Target, the Arabidopsis thaliana E3 ubiquitin-protein ligase RKP (possibly a single domain): KLHGDLDVSVSQREGISVVHHGVGPPIVGLEEFSICGDIRIVKPPLVLESLALFSSARANACIWKGKWMYEVALETSGIQQLGWATLACPFTDQKGVGDADDSYAFDGRRVSKWNKEAEPYGQSWVAGDVIGCCIDLNCDEIYFYRNGVSLGAAFTGIRKLGPGFGYYPAISLSQGERCELNFGAYPF

Starting nanobody: QVQLQESGGGLVQAGGSLRLSCTTSGFYFKHYAMSWFRQAPGEEREFVGAISWSGGETYYADSVKGRFTISRDNAKNTFYLQMNSLKTEDTAVYYCAADRDLEYYHSDEYDYWGQGTQVTVSS

Structure prediction before any mutation:
Amino acid sequence: KLHGDLDVSVSQREGISVVHHGVGPPIVGLEEFSICGDIRIVKPPLVLESLALFSSARANACIWKGKWMYEVALETSGIQQLGWATLACPFTDQKGVGDADDSYAFDGRRVSKWNKEAEPYGQSWVAGDVIGCCIDLNCDEIYFYRNGVSLGAAFTGIRKLGPGFGYYPAISLSQGERCELNFGAYPF
Amino acid sequence: QVQLQESGGGLVQAGGSLRLSCTTSGFYFKHYAMSWFRQAPGEEREFVGAISWSGGETYYADSVKGRFTISRDNAKNTFYLQMNSLKTEDTAVYYCAADRDLEYYHSDEYDYWGQGTQVTVSS
């Protein structure tokens, strides 16, 4: 057991977020000891800035069933890779969320979705945008919103594994990129 | 260990052609935009051209447009500059550079640099 039992994800909101089974604390934050690269963290609210050329982090909670959503408020508009990753997904100084087959990312600077390879997806983003990052394990889909408007399903038939499997909110940031994370502590 | 290594430079007569290569290692090449810069003695580095991470967009300095062509081969982690119709003004050390984002033409915006290869164009 990695953490205490979390039978219900930390966020239940009308419309966008539906909470289901996961593992993690009642109030979700970052898993700070497993950060790859160098991220400056300010709390509250949860604001991240990459001080290294490329940095990656996961939340400290995951789900294996149901739906979950988190939001990223962009303070900068450069290269960020926002999405979902398993615990085992390797992060390095060159590879982040979406670079291995057990992770999935949206990057609105390059207007692409990443799961090992890139494909065109979504819209370009600007500072001030709020990106919704959604996973639906009932339908095996990952999809994103920009400022409350759906960008459509990014990935379908997403990879599912046996017991102990789960997807964590995960982000990668190029140097100097900043964002604010909302794992459901306040309204979407 | 990120490495960028230029090759293919040399001496050529005006009107001739050269092809430069930039072989790379130590980074995930397909994420990076790649650029060529050049520097003549006593001058600042000058942007020559760039290609986006996907290869879908290319950009050229006005001084080389129509004469130089850039390309990339992601399978070989290699970036190329084909130089045709060379002029004595093209004499310079040519550098390849890499950055994830291709927002700027200034040399101080690039994360990684090669050591350069000399191109000399004689009249």
């Amino acid at each position: 057991k990695l953490h205490g039992d979390l039978d219900v994800s930390v966020s239940q909101r009308e419309g966008i977020s539906v909470v289901h089974h996961g593992v993690g604390p009642p109030i979700v934050g970052l898993e700070e000891f497993s950060i790859c690269g160098d991220i400056r963290i300010v709390k509250p609210p949860l604001v991240l800035e990459s001080l290294a050329l490329f940095s990656s982090a996961r939340a400290n909670a995951c789900i294996w069933k149901g739906k979950w959503m988190y939001e990223v408020a962009l303070e900068t508009s450069g290269i960020q890779q926002l999405g979902w990753a398993t615990l085992a997904c390797p992060f390095t100084d060159q590879k982040g969320v979406g670079d291995a087959d057990d992770s999935y990312a949206f990057d609105g600077r390059r207007v692409s979705k990443w799961n090992k390879e890139a494909e065109p997806y979504g819209q370009s983003w600007v500072a001030g945008d709020v990106i919704g990052c959604c996973i639906d394990l009932n339908c095996d889909e990952i999809y994103f919103y920009r400022n409350g408007v759906s960008l459509g399903a990014a990935f379908t038939g997403i990879r599912k594994l046996g017991p102990g499997f789960g997807y964590y909110p995960a982000i990668s940031l190029s140097q100097g990129e900043r964002c604010e994370l909302n794992f459901g502590a306040y309204p979407f | 260990q990120v490495q960028l290594q230029e090759s293919g430079g040399g001496l050529v007569q005006a009107g001739g052609s050269l092809r430069l290569s930039c072989t790379t290692s130590g980074f995930y090449f397909k994420h990076y935009a790649m650029s060529w810069f050049r520097q003549a003695p006593g001058e600042e580095r000058e942007f020559v051209g760039a290609i986006s991470w996907s290869g879908g967009e290319t950009y050229y300095a006005d001084s080389v447009k129509g004469r130089f062509t850039i390309s990339r081969d992601n399978a070989k982690n290699t970036f190329y500059l084909q130089m045709n119709s060379l002029k004595t003004e093209d004499t310079a050390v040519y550098y390849c550079a890499a950055d994830r984002d291709l927002e700027y033409y200034h040399s101080d915006e690039y994360d990684y640099w090669g050591q350069g290869t000399q191109v000399t164009v004689s009249s």

The site on RKP spans strands and loops. It mixes hydrophobic residues (L53, F54, I79, W114) with glutamines (Q81, Q94), basic residues (K95, R109, R110, K116) and acids (D99, E117). Numbering is sequential along each chain, with no antibody scheme. All structures are predictions, and effects on binding are computed from them rather than measured. Each candidate is built on the baseline, the best design so far, beginning with the starting nanobody.

## Candidate 1

The replacements are Y to D at position 28, Y to D at 59 and Y to T at 105. In CDR1, Y28 rests against target K95 and D99 and has a backbone hydrogen bond to Q94. The other two tyrosines make no lasting contact.

The candidate ties with the baseline in silico and is dropped. D28 forms a salt bridge with target K95 but sits near the like-charged D99. Gains and costs may cancel, there or across the replacements.

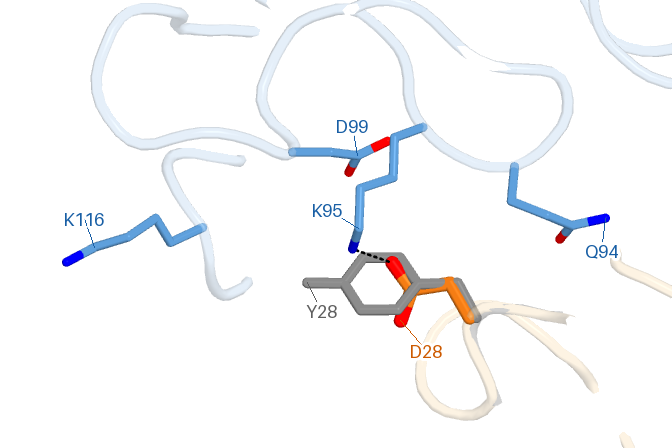
Y to D at 28 beside target Q94, K95, D99 and K116, with the old side chain gray, the new one orange and target residues blue. Throughout, dashed lines are the polar contacts of just the one model drawn; the text follows the consensus of the predictions, so the two can differ.

## Candidate 2

D to S at position 108 changes a CDR3 residue that does not engage RKP.

Predicted binding is essentially unchanged, and the baseline stays. Serine finds no partner either.

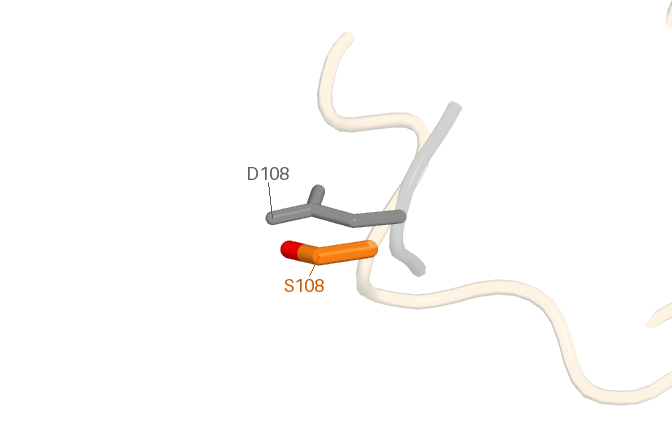
D to S at 108, with no target residue close enough to draw.

## Candidate 3

The replacement is H to W at position 31, in CDR1. The histidine hydrogen-bonds to target D99 and R110 and lies against W114.

This candidate performs on a par with the baseline in silico and is not kept. The pose shifts, and W31 meets target F54, I79, L173 and S174 while hydrogen-bonding to Q81. Added hydrophobic packing may compensate for the histidine's lost side-chain bonds.

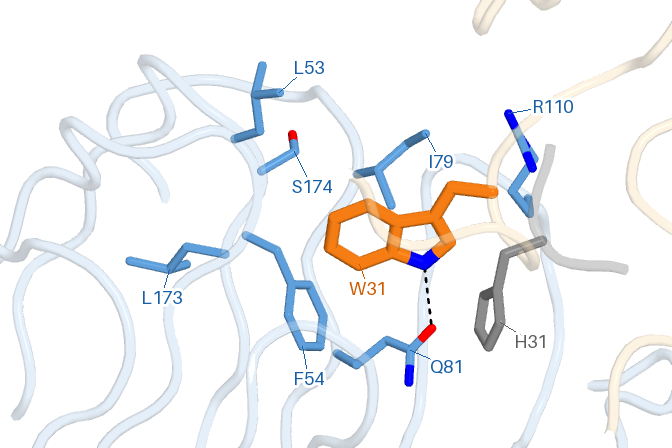
H to W at 31 among target L53, F54, I79, Q81, R110, L173 and S174.

## Candidate 4

CDR3 takes D to G at position 101, Y to T at 105 and S to P at 107. Only D101 touches the target, resting on I79 and forming a salt bridge with R109.

The result is a poorer predicted binder and is discarded. None of the new residues holds a contact, and binder Y112 leaves target L53. Losing the bridge to R109 is a plausible cause, though it is not isolated.

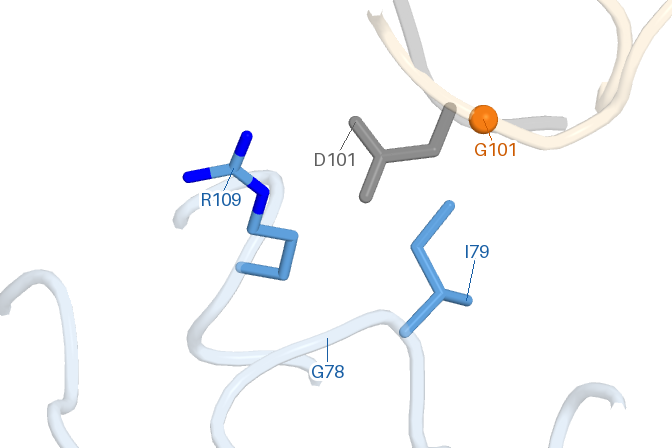
D to G at 101 near target G78, I79 and R109.

## Candidate 5

This one combines Y to E at position 28, D to G at 101 and L to Y at 102. Y28 contacts target Q94, K95 and D99, D101 pairs with target R109, and L102 has no stable partner.

It underperforms in silico, so the baseline stands. E28 lies against target Q94 and K95 without a salt bridge, G101 loses contact, and Y102 leans on target R109. That packing may be too little to replace the lost charge pair.

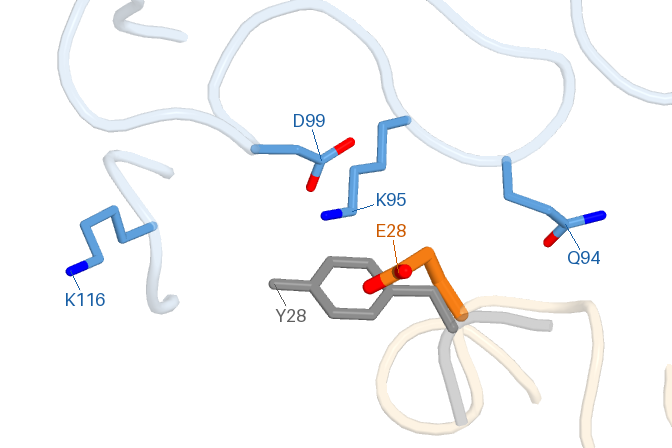
Y to E at 28 beside target Q94, K95, D99 and K116.

## Candidate 6

CDR1 takes Y to D at position 28 and M to F at 34. Y28 sits against target Q94, K95 and D99, while M34 is off the interface.

The candidate is a better predicted binder and becomes the baseline. D28 keeps the backbone bond to target Q94 and bridges to K95. Binder K30 gains packing on target W114 and loses its bridge to E117. F34 stays off the target but might support the loop from within. D28 also appears in the neutral candidate 1, so either F34 helps here or the other replacements there mask a benefit.

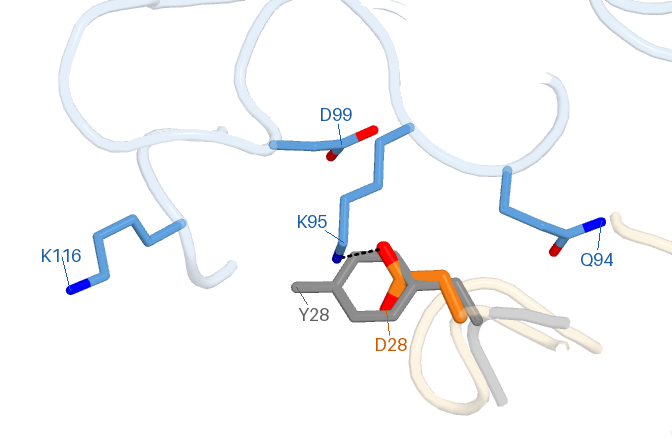
Y to D at 28 with target Q94, K95, D99 and K116.

## Candidate 7

S to P at position 107 is tried alone, at a CDR3 serine with no regular target contact.

The prediction barely moves, and serine stays. Proline makes no contact either, and the loop appears to tolerate its restricted backbone.

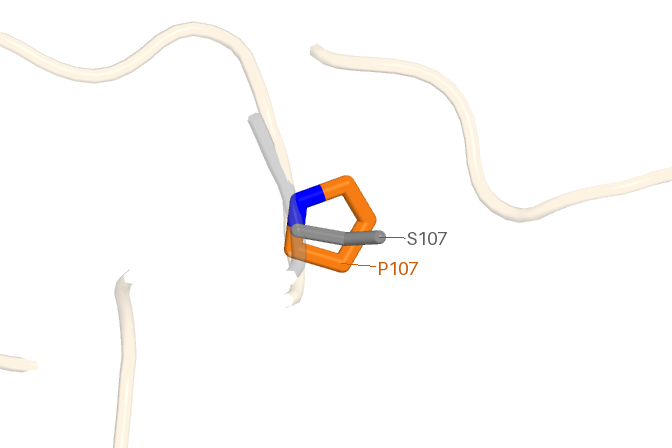
S to P at 107, with no target residue in drawing range.

## Candidate 8

The replacements are F to M at position 27, H to R at 31 and R to W at 100. F27 only grazes target Q94, and H31 bonds to target D99 and R110. In CDR3, R100 lies on target F54 and bonds to the backbone of Q94.

This is a far poorer predicted binder and is rejected. The complex cannot be modelled reliably, so new contacts are unknown. R31 may be repelled by target R110, and W100 may not reproduce arginine's polar contact, but the effects cannot be separated.

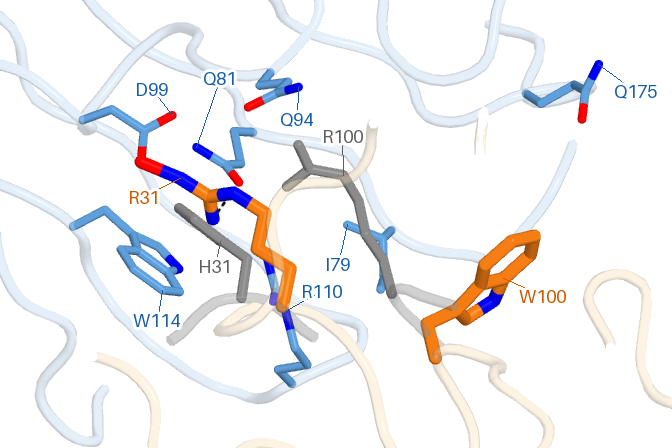
H to R at 31 and R to W at 100 among target I79, Q81, Q94, D99, R110, W114 and Q175.

## Candidate 9

D to G at position 101 comes with L to E at 102. D101 forms a salt bridge with target R109, and L102 is unengaged.

The pair outperforms the baseline in silico, and both are carried forward. E102 takes over the bridge to target R109, which binder E103 also releases, and G101 brushes target I79 and R110. Binder R100 gains a hydrogen bond to target Q81 and a salt bridge with D99. Glycine may let the loop settle differently, although its presence in candidates 4 and 5 suggests that any benefit depends on the surrounding sequence.

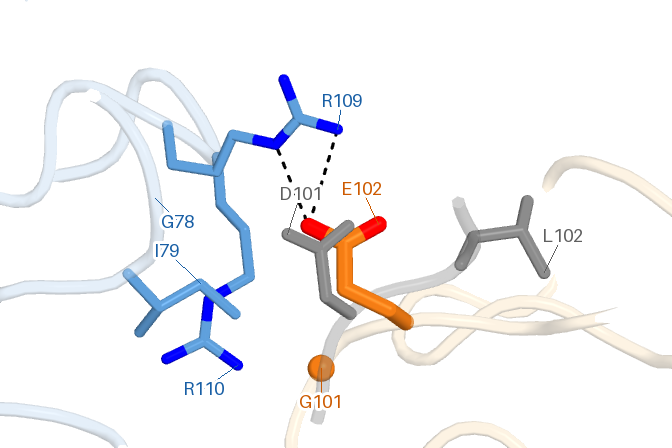
D to G at 101 and L to E at 102 near target G78, I79, R109 and R110.

## Candidate 10

The replacements are D to E at position 28, F to M at 34 and E to L at 102. D28 and E102 bridge to target K95 and R109 respectively, and F34 has no target partner.

The candidate underperforms by a wide margin in silico and is dropped. Both bridges disappear, though E28 still touches target Q94 and K95. As in candidate 5, the longer acid seems badly placed to pair with K95. The changes at 34 and 102 may also contribute.

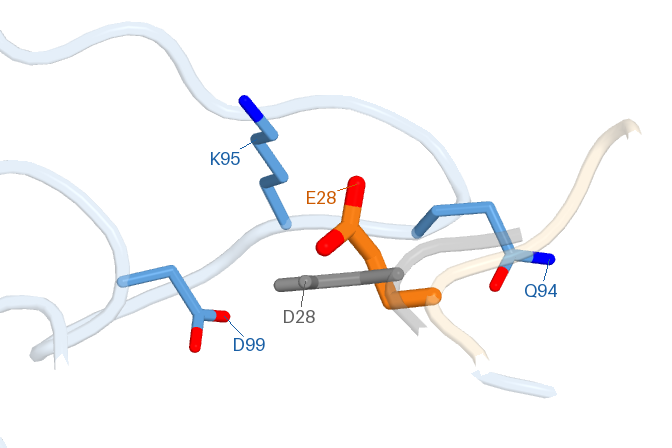
D to E at 28 beside target Q94, K95 and D99.

## Candidate 11

Y to D at position 59 alters a CDR2 residue with no persistent contact.

A poorer predicted binder results, so tyrosine stays. D59 does not reach RKP, and target R109 switches from binder E102 to E103. These contacts do not clearly explain the decline.

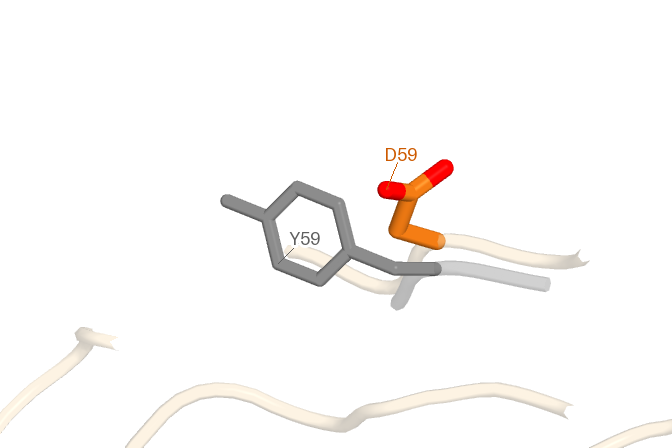
Y to D at 59, with no target residue near enough to show.

## Candidate 12

H to I at position 31 is paired with W to Y at 53. H31 bonds to target D99 and R110, while W53, in CDR2, covers target R110, W114 and A118.

In silico the candidate underperforms severely and is discarded. No trustworthy pose emerges. Isoleucine cannot make histidine's side-chain hydrogen bonds, and tyrosine offers less surface than tryptophan, so either or both could be responsible.

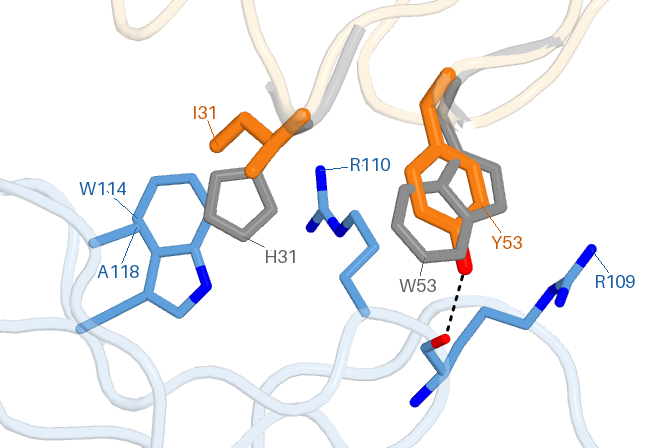
H to I at 31 and W to Y at 53, with the old binder laid onto the new pose, near target R109, R110, W114 and A118.

## Candidate 13

S to P at position 107 joins D to S at 108, both away from the interface.

Predicted binding holds level, and neither is adopted. The new residues remain out of contact, and a new hydrogen bond from binder Q1 to target D93 brings no evident gain.

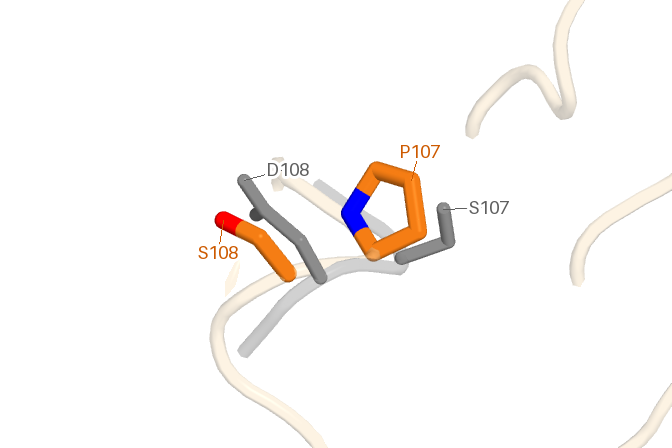
S to P at 107 and D to S at 108, with no target residue close enough to draw.

## Candidate 14

CDR3 takes E to L at position 102, Y to T at 105 and D to S at 108. Only E102 engages the target, through its bridge to R109.

This is a slightly better predicted binder and becomes the baseline. L102 now packs against target I79 and R109, while T105 and S108 make no contact. Hydrophobic packing seems able to stand in for the bridge, but the small gain cannot be assigned to one replacement. Leucine alone now looks an unlikely explanation for candidate 10.

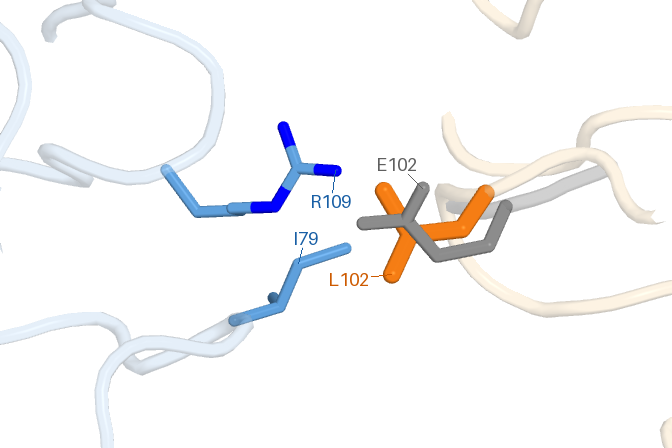
E to L at 102 beside target I79 and R109.

## Candidate 15

The replacements are H to S at position 106, S to P at 107 and S to D at 108. None of these CDR3 residues holds on to RKP.

The candidate roughly matches the baseline in silico and is not kept. The new residues also stay clear of the target.

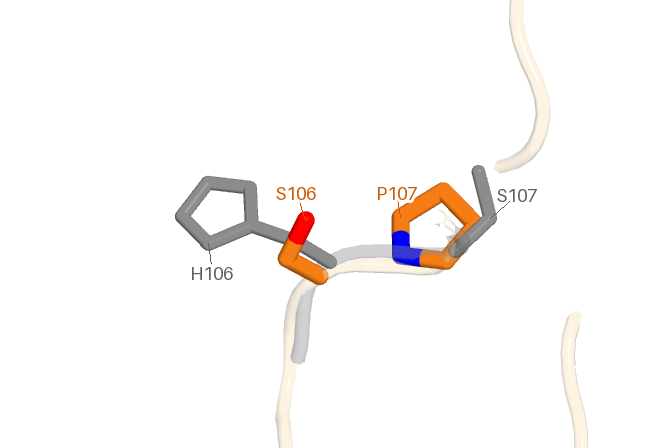
H to S at 106 and S to P at 107, with no target residue in drawing range.

## The final design and what RKP favors

Candidate 14 is the best design overall: QVQLQESGGGLVQAGGSLRLSCTTSGFDFKHYAFSWFRQAPGEEREFVGAISWSGGETYYADSVKGRFTISRDNAKNTFYLQMNSLKTEDTAVYYCAADRGLEYTHSSEYDYWGQGTQVTVSS

It differs from the start by D28, F34, G101, T105 and S108, and is a far better predicted binder, with a confidently modelled interface.

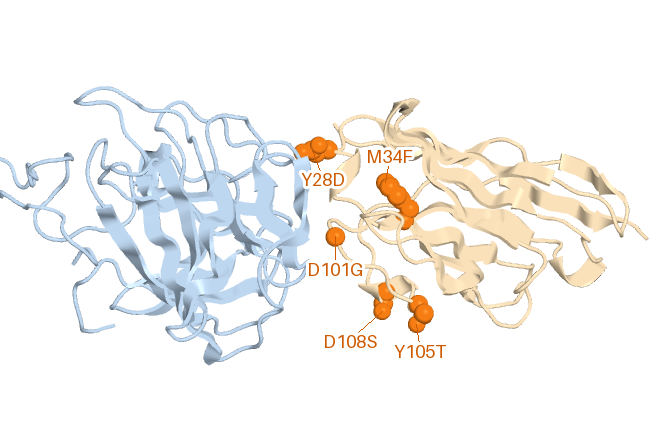
The whole final complex, with the target pale blue, the binder pale orange and side chains that differ from the start as orange spheres.

In CDR1, the predictions favor a short acid at 28 to pair with target K95, together with phenylalanine at 34. Histidine at 31 bonds to target D99 and R110, though tryptophan is tolerated in a shifted pose. Binder Y32 bonds to target Q94, and the large aromatic W53 in CDR2 covers target R110 and W114.

In CDR3, they favor arginine at 100, reaching target F54, Q81, Q94 and D99. With D28 and F34 in place, glycine at 101 works beside a residue at 102 that engages target R109, either glutamate by charge or leucine by packing. Positions 105 to 108 appear permissive.

The predictions argue against aspartate at 59. On the weaker evidence of combined replacements, they also disfavor glutamate at 28, removing D101 without that supporting context, R31 with M27 and W100, and I31 with Y53.